Client: The target is an FCP1 homology domain-containing protein from Pedobacter: MKRLFKTVVFGICNLYFKYRFRRSIKDTVRNQEIYLVDIDNTLADTWPSLQDYVYRNENHRYGSLSIFIGMRNFILDKTRTRQKVIFISARSYLDYFSTRKWLAANGLKADCVILVRRAEDKLDYINELLSRGVPVVYIDDLSYGHESGVMKLYEKVILKLKEMPIKYLGIKEIELINSAYETSNQGTKENSAYHQNYRSN

The starting nanobody, numbered sequentially along its chain, is: EVQLVESGGGVVQPGGSLRLSCAASGSSGIVLQEYWYRQAAGIERELIATIRSDGSTSYVDSVKGRFTISRDNSENTMYLQMNSLRAEDTGLYYCAALVLGPGSLPDYWGQGTLVTVSS

Here is the predicted structure of the unmutated complex.
């Protein structure tokens, strides 16, 4: 009974996010670039929160995350230049409102926030944009396994993305963006705080 | 500021080859990724080839196997080798770069070089 209820609710949520996405891109001019931006370990400093779980629940954890200042400033810059930004995340559907609240608390406005069940499901959204002739900038570290203390990459997904006609910005590009935007006018190259927060060592 | 200047465009017969160059000047940051776009008359600009910081490349289907993007870091120049050219390849070819600078991440564009494929 509870399993069947969750299956129905997840199915409705999936349809809702697909609908929201399609509505969001319906007004996009052909060849206008759309930025698809991951949240955890791309924009939000999630890794440390998984090393020592001291939170009441997942909503508390997500609400407590620090933001990568460099990525935040990069996204704000794209918003100021009228680029369309859509946030896409594999967080639970139950964390939708806490996710939107966290973005707003960090000064980010998004046309659309999309939740998927699995990291691989993000490819469906990228392929839909490509089928419509919409240029895509996809920003996602595509890492996992952080709770075990060992960062792993979704290598198969990364290889596929690199073969697609998109601008894929992965873990290396994210590190460089954070370096540049955190220390814009002062000691940018020694942004060790970002590297330490990003990597478990 | 980064300036991008394309060269190597011209008139060529179908089946011919051209090599486009994109020379970068200025020293304002680290180039993260570089691109070739093309624009046919009356059509919006389209991305056709990408080269990334790790050397990996990607192409749209219409140019796969015919076009090759490459970079010469010692010359600070990117190239597009175009083989087996077709009439539908006619258009303005632009290079573009995503550059990481102090406090900014601007996209830079060249002015374009014209490629005409005609018999």
């Amino acid at each position: 009974m509870k399993r069947l209820f969750k299956t129905v609710v997840f199915g409705i949520c999936n349809l809702y996010f697909k609908y929201r996405f399609r509505r969001s891109i319906k007004d996009t001019v052909r060849n206008q670039e759309i930025y698809l931006v991951d949240i955890d370990n791309t924009l939000a400093d999630t890794w440390p929160s998984l090393q020592d779980y001291v939170y009441r629940n997942e909503n508390h954890r997500y609400g407590s995350l620090s933001i990568f200042i460099g990525m935040r400033n990069f996204i704000l810059d794209k918003t100021r230049t009228r680029q369309k930004v859509i946030f896409i995340s594999a967080r639970s559907y139950l964390d939708y409102f806490s996710t939107r609240k966290w973005l707003a608390a960090n000064g980010l406005k998004a046309d659309c926030v999309i939740l998927v069940r699995r990291a691989e499901d993000k490819l469906d959204y990228i392929n839909e944009l490509l089928s419509r002739g919409v240029p895509v900038v996809y920003i996602d570290d595509l890492s996992y396994g952080h709770e075990s203390g060992v960062m792993k990459l979704y290598e198969k997904v990364i290889l596929k993305l690199k073969e697609m006609p998109i601008k894929y910005l992965g873990i290396k590009e994210i590190e460089l963006i954070n370096s540049a935007y955190e220390t814009s006018n002062q000691g940018t190259k020694e942004n060790s705080a970002y590297h330490q927060n990003y990597r478990s060592n | 500021e980064v300036q991008l200047v394309e060269s190597g465009g011209g008139v060529v017969q179908p089946g011919g080859s051209l090599r486009l160059s994109c020379a970068a000047s200025g020293s304002s940051g680290i180039v993260l990724q570089e691109y070739w776009y093309r624009q046919a008359a009356g059509i919006e600009r389209e991305l056709i080839a990408t080269i990334r910081s790790d050397g990996s490349t990607s192409y749209v289907d219409s140019v796969k196997g015919r076009f090759t993007i490459s970079r010469d870091n010692s010359e600070n120049t990117m190239y597009l080798q175009m083989n087996s050219l077709r009439a539908e390849d006619t258009g303005l070819y632009y290079c573009a770069a995503l550059v990481l600078g102090p406090g900014s991440l601007p996209d830079y564009w060249g002015q374009g070089t014209l490629v005409t494929v005609s018999s």

Consultant: All structures and effects described here are computed predictions, with no binding measurements behind them.

Client: What do the binder substitutions L98V and P102V do?

Consultant: They are predicted to diminish binding sharply. In the starting CDR3 loop, L98 rests against the target's L169, while P102 only grazes its S184. The variant has no reliable placement on the target. The shorter valine may fall short of L169, or losing proline may loosen the loop. The start remains the parent sequence.

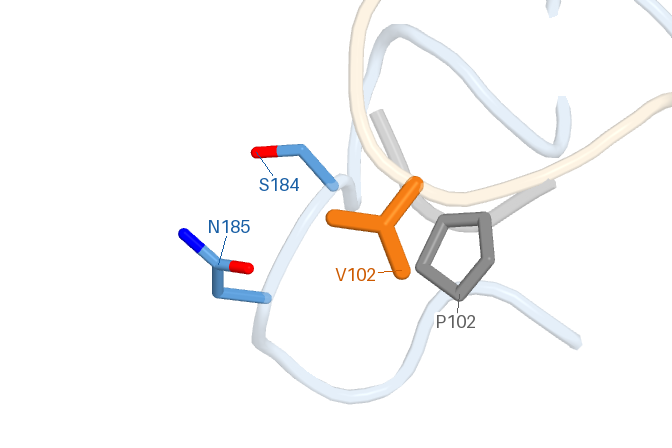
P102V is overlaid on the parent's pose near target S184 and N185, with the old side chain gray, the new one orange and target residues blue. In every panel, a dashed line is a polar contact in that particular model; the text goes by what most predictions agree on, which may be fewer bonds.

Client: What about Q33M with P102R?

Consultant: Predicted affinity falls steeply. Q33 in CDR1 hydrogen-bonds to the backbone of target Y168 and leans on target L169. Methionine cannot donate such a bond, which may matter, but arginine arrives in the same step and the new contacts are uncertain. Neither is kept.

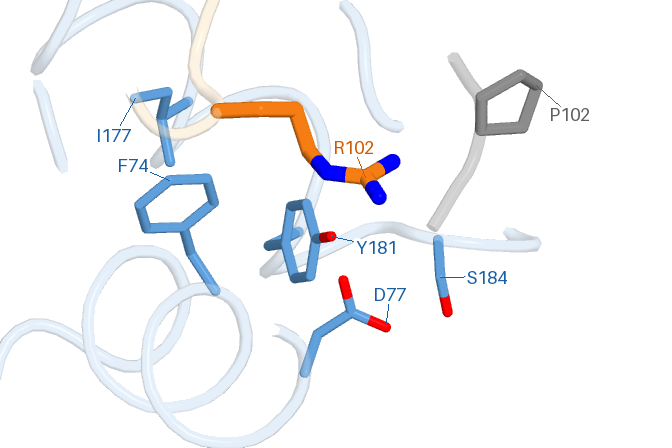
P102R is overlaid on the parent's pose, with target F74, D77, I177, Y181 and S184.

Client: And L32Y with L98I?

Consultant: That pair is expected to hurt badly, so the parent sequence stays. Binder L32 and L98 touch target L176 and L169, respectively, pairing leucine with leucine. No dependable complex emerges for the variant. A polar hydroxyl or a differently branched side chain may fit this hydrophobic surface poorly.

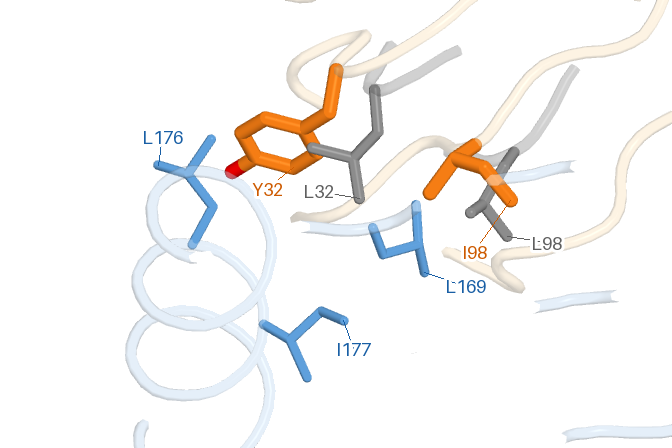
L32Y and L98I are shown with target L169, L176 and I177.

Client: How does S58Y with L100T fare?

Consultant: The modelled interface improves greatly, and this becomes the parent sequence. In CDR2, S58 meets only target E163, whereas tyrosine spans E163, M164 and P165. A broad ring plausibly suits this loop, as aromatics often pack well against proline.

In CDR3, L100 covers target L176, I177 and A180, while the smaller threonine touches F74 and I177. Binder G101 gains a backbone hydrogen bond to target Y181, and binder P102 and P106 settle against target Y181 and T81, respectively. Framework V60 loses touch with target P165. The gain cannot be assigned to either substitution alone.

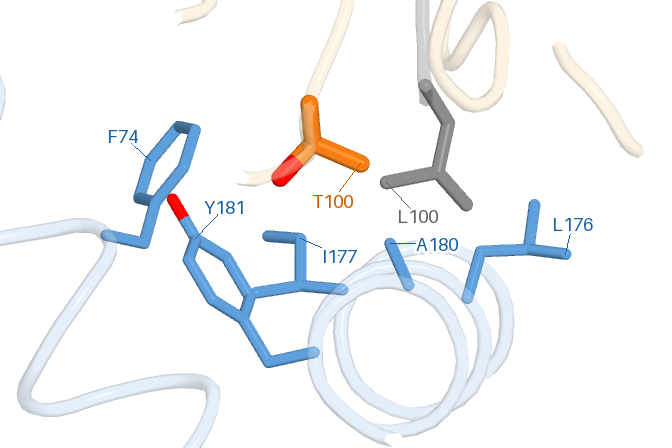
L100T is shown with target F74, L176, I177, A180 and Y181.

Client: What happens with L32F, T100L and G101R together?

Consultant: Predicted affinity rises, and all three carry forward. In the parent, binder L32 contacts target F74, E173, L176 and I177; phenylalanine trades F74 for L169 and keeps the rest. Leucine at 100 gives up threonine's contact with target F74 and again covers L176, I177 and A180. Binder R101 loses glycine's backbone bond to target Y181 and merely brushes A180.

The binder also shifts. Its L47 meets target P165, its L98 meets target K167, and its R52 bonds to the backbone of target I166, while its I30, Q33 and S53 each give up a contact. Fuller hydrophobic coverage of the target helix may outweigh those losses.

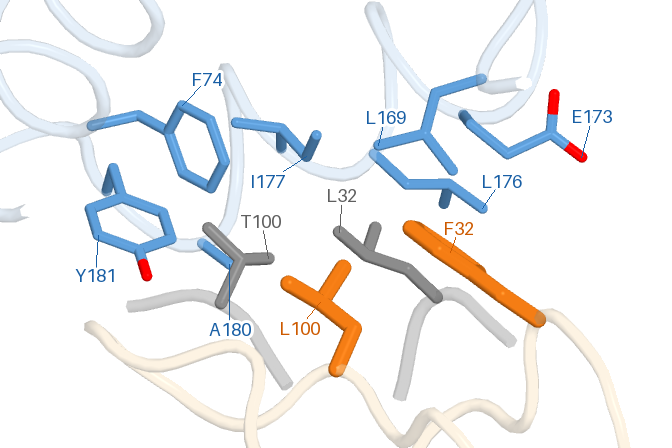
L32F and T100L are shown with target F74, L169, E173, L176, I177, A180 and Y181.

Client: What comes of D54E and S56N?

Consultant: This step is predicted to boost binding, and both join the parent sequence. In CDR2, E54 keeps aspartate's salt bridge to target K162 and also packs against that lysine, though it lies near the like-charged target E173. Binder N56 rests on K162, which serine scarcely reaches. The longer side chains may enclose the lysine more snugly.

Hydrogen bonds to the target backbone rearrange too: binder Q33 switches from Y168 to I166, and binder R52 from K162 and I166 to Y168. R52 also sits near the positive charge of target K162.

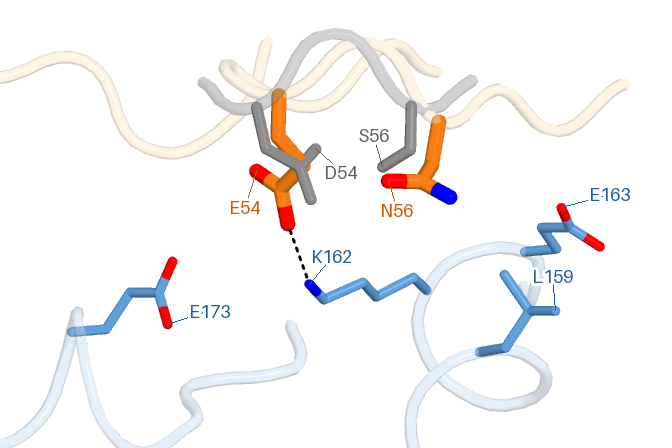
D54E and S56N are shown with target L159, K162, E163 and E173.

Client: How about L100Q with S104R?

Consultant: The modelled interface deteriorates severely, and both are dropped. Binder L100 lies on target L176, I177 and A180, and the backbone of binder S104 bonds to target Y181. The variant cannot be placed with confidence. Polar glutamine may suit the hydrophobic patch poorly, or bulky arginine may disturb the loop.

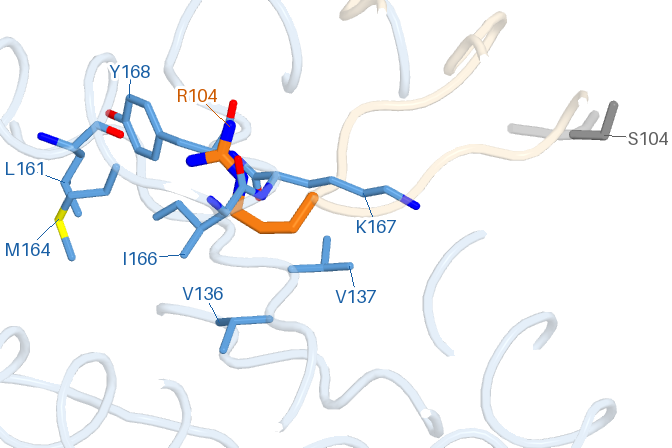
S104R is overlaid on the parent's pose, with target V136, V137, L161, M164, I166, K167 and Y168.

Client: And R52T with N56P?

Consultant: These are expected to hurt a great deal. Binder R52 lies along target K162, bonds to the backbone of Y168 and forms a salt bridge with E173; binder N56 also touches K162. Neither replacement holds a lasting contact. Binder E54 stops packing on K162, although it escapes E173, and binder Q33 returns from target I166 to Y168. Threonine probably lacks the reach and charge for this site, and proline may distort CDR2. The parent sequence stands.

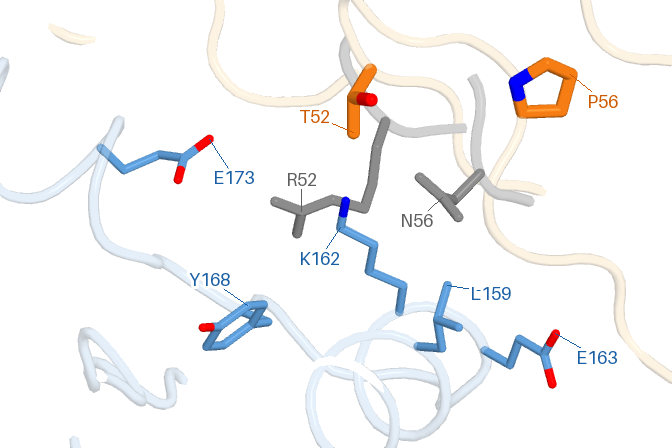
R52T and N56P are shown with target L159, K162, E163, Y168 and E173.

Client: What does N56D with D107W do?

Consultant: Predicted affinity falls far below the parent's, so neither is retained. Binder N56 contacts target K162, while binder D107 forms a salt bridge with target K167 despite the nearby acidic target E33. Tryptophan would remove that repulsion but also the bridge. With no trustworthy model of the complex, it is unclear whether the new aspartate pairs with K162.

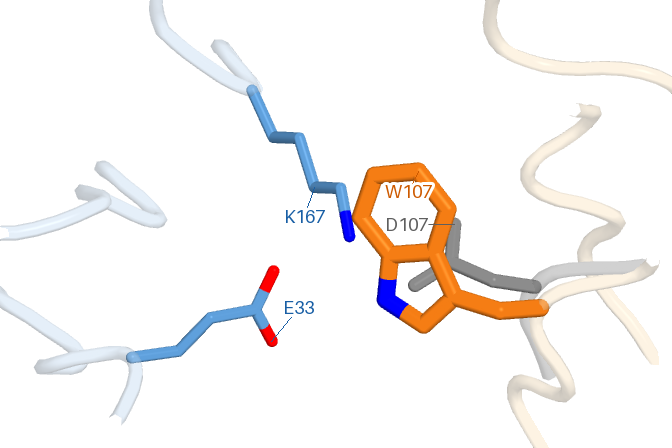
D107W is overlaid on the parent's pose beside target E33 and K167.

Client: Suppose the step is E54Y with L100V?

Consultant: It is predicted to diminish binding greatly and is set aside. Tyrosine cannot keep binder E54's salt bridge to target K162, and valine has less reach than L100 toward target L176, I177 and A180. The new contacts are unresolved. Similarly small threonine appears at 100 in an improved design, so size alone is a doubtful explanation.

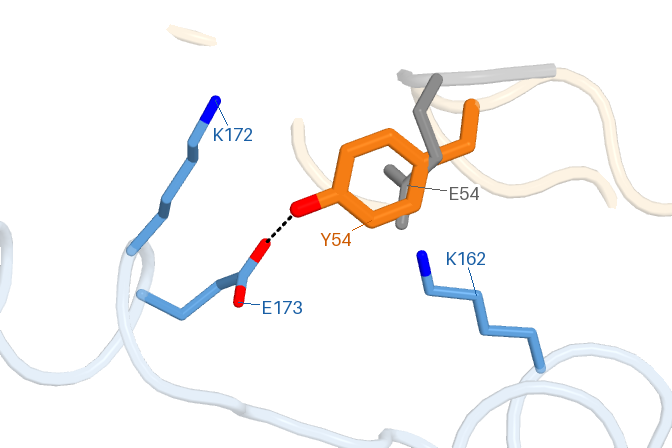
E54Y is shown with target K162, K172 and E173.

Client: What about I30L, R52I and D107S?

Consultant: The modelled interface deteriorates drastically, leaving the parent sequence in place. Binder I30 touches target L176, and leucine is a conservative replacement. The other substitutions remove the charges that pair with target E173 and K167. Losing those salt bridges is a plausible cause, though the variant's position is too uncertain to tell.

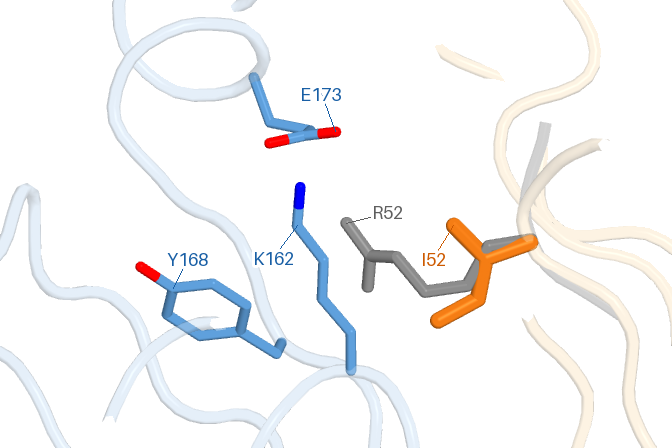
R52I is overlaid on the parent's pose, with target K162, Y168 and E173.

Client: And R52S, N56G and Y58H?

Consultant: This combination is expected to hurt severely and is not kept. In the parent, these CDR2 residues cover the target from K162 to P165, with R52 also reaching target Y168 and E173. All three replacements are smaller, so lost coverage may explain why no convincing bound arrangement appears.

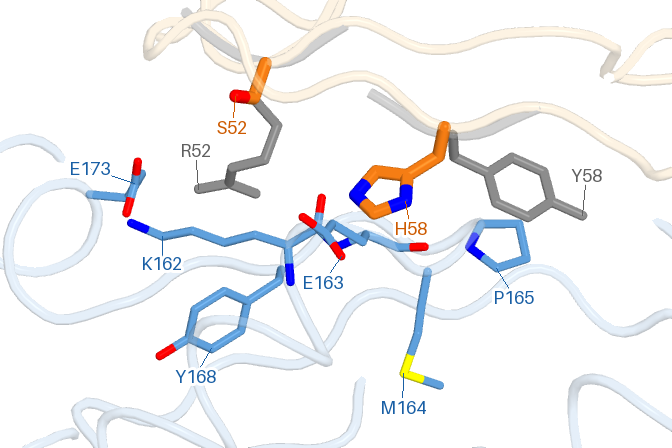
Y58H and R52S are overlaid on the parent's pose, with target K162, E163, M164, P165, Y168 and E173.

Client: How do Y35L and L100F compare with the parent sequence?

Consultant: Predicted affinity falls sharply, and both are discarded. Binder Y35 lies against target K167, and leucine lacks its flat ring. Phenylalanine keeps position 100 hydrophobic but may crowd target L176, I177 and A180, where leucine fits. Both ideas are tentative, since the variant has no well-defined binding mode.

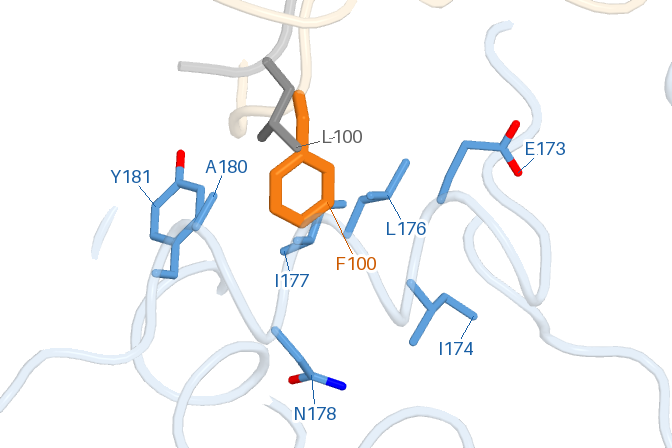
L100F is overlaid on the parent's pose, with target E173, I174, L176, I177, N178, A180 and Y181.

Client: What follows from F32N, Q33W and L100M?

Consultant: They are predicted to diminish binding heavily, so the parent is unchanged. Binder F32 and L100 together cover target L169, E173, L176, I177 and A180, and binder Q33 bonds to the backbone of target I166. The replacements' contacts cannot be read reliably. Asparagine sacrifices hydrophobic surface, tryptophan may be too bulky, and flexible methionine may pack less firmly.

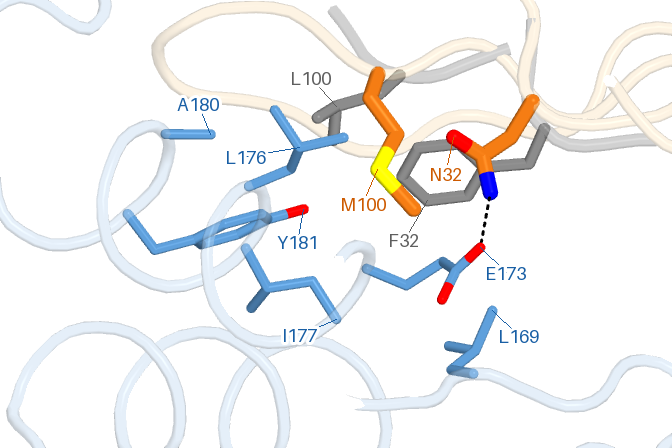
L100M and F32N are shown with target L169, E173, L176, I177, A180 and Y181.

Client: What about R52K with L105H?

Consultant: The modelled interface deteriorates greatly, and neither carries forward. Lysine keeps the charge but lacks the branched tip with which R52 can engage both target Y168 and E173. Binder L105 packs against target F74 and bonds through its backbone to Y181; histidine may be too polar there. No credible placement emerges, and either change could be responsible.

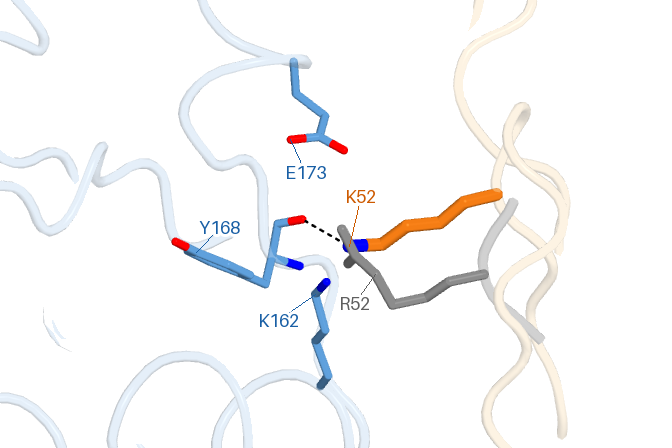
R52K is shown with target K162, Y168 and E173.

Client: And F32Y with Y58F?

Consultant: This step is expected to hurt badly and is not adopted. It adds a hydroxyl to the ring facing target L169, E173, L176 and I177, and removes one from the ring on target E163, M164 and P165. The variant's placement is uncertain, and the parent's contacts do not explain so large an effect. Both variants with tyrosine at 32 fare poorly, though neither isolates it.

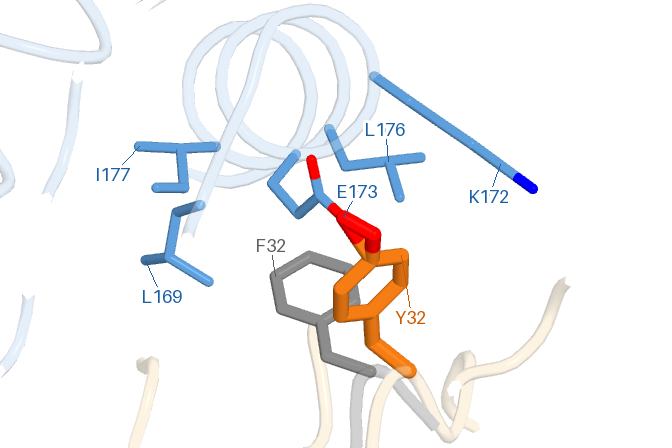
F32Y is shown with target L169, K172, E173, L176 and I177.

Client: Which design ranks best overall?

Consultant: The one carrying L32F, D54E, S56N, S58Y and G101R, with leucine restored at 100. Its interface is confidently modelled, and its predicted affinity is far above that of the start: EVQLVESGGGVVQPGGSLRLSCAASGSSGIVFQEYWYRQAAGIERELIATIRSEGNTYYVDSVKGRFTISRDNSENTMYLQMNSLRAEDTGLYYCAALVLRPGSLPDYWGQGTLVTVSS

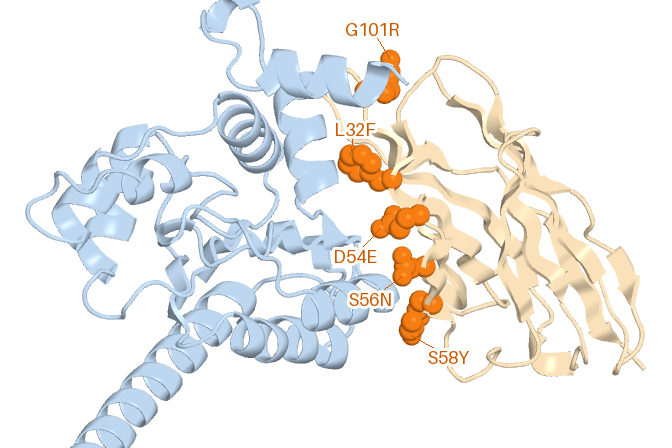
The whole final complex is shown with the target pale blue, the binder pale orange and side chains that differ from the start as orange spheres.

Client: What does this target want from a binder?

Consultant: The predictions favor hydrophobic cover for the target's helix around L176, I177 and A180, supplied by binder I30, F32 and L100. Binder L105 covers target F74, and the CDR3 backbone bonds to target A180 and Y181. On the target's E163 to P165 loop, they favor tyrosine at 58, supported by framework L47.

The polar contacts appear to need reach and matched charge: arginine at 52 for target Y168 and E173, glutamate at 54 and asparagine at 56 around target K162, glutamine at 33 for the target backbone, and aspartate at 107 joining binder Y35 at target K167.

The predictions disfavor variants that replace R52, remove the acidic salt-bridge partners, put polar groups at 32, or swap out Q33 or L98, and even conservative exchanges can accompany large losses. Because every step combines substitutions, these preferences are firmer for the combinations than for any single residue.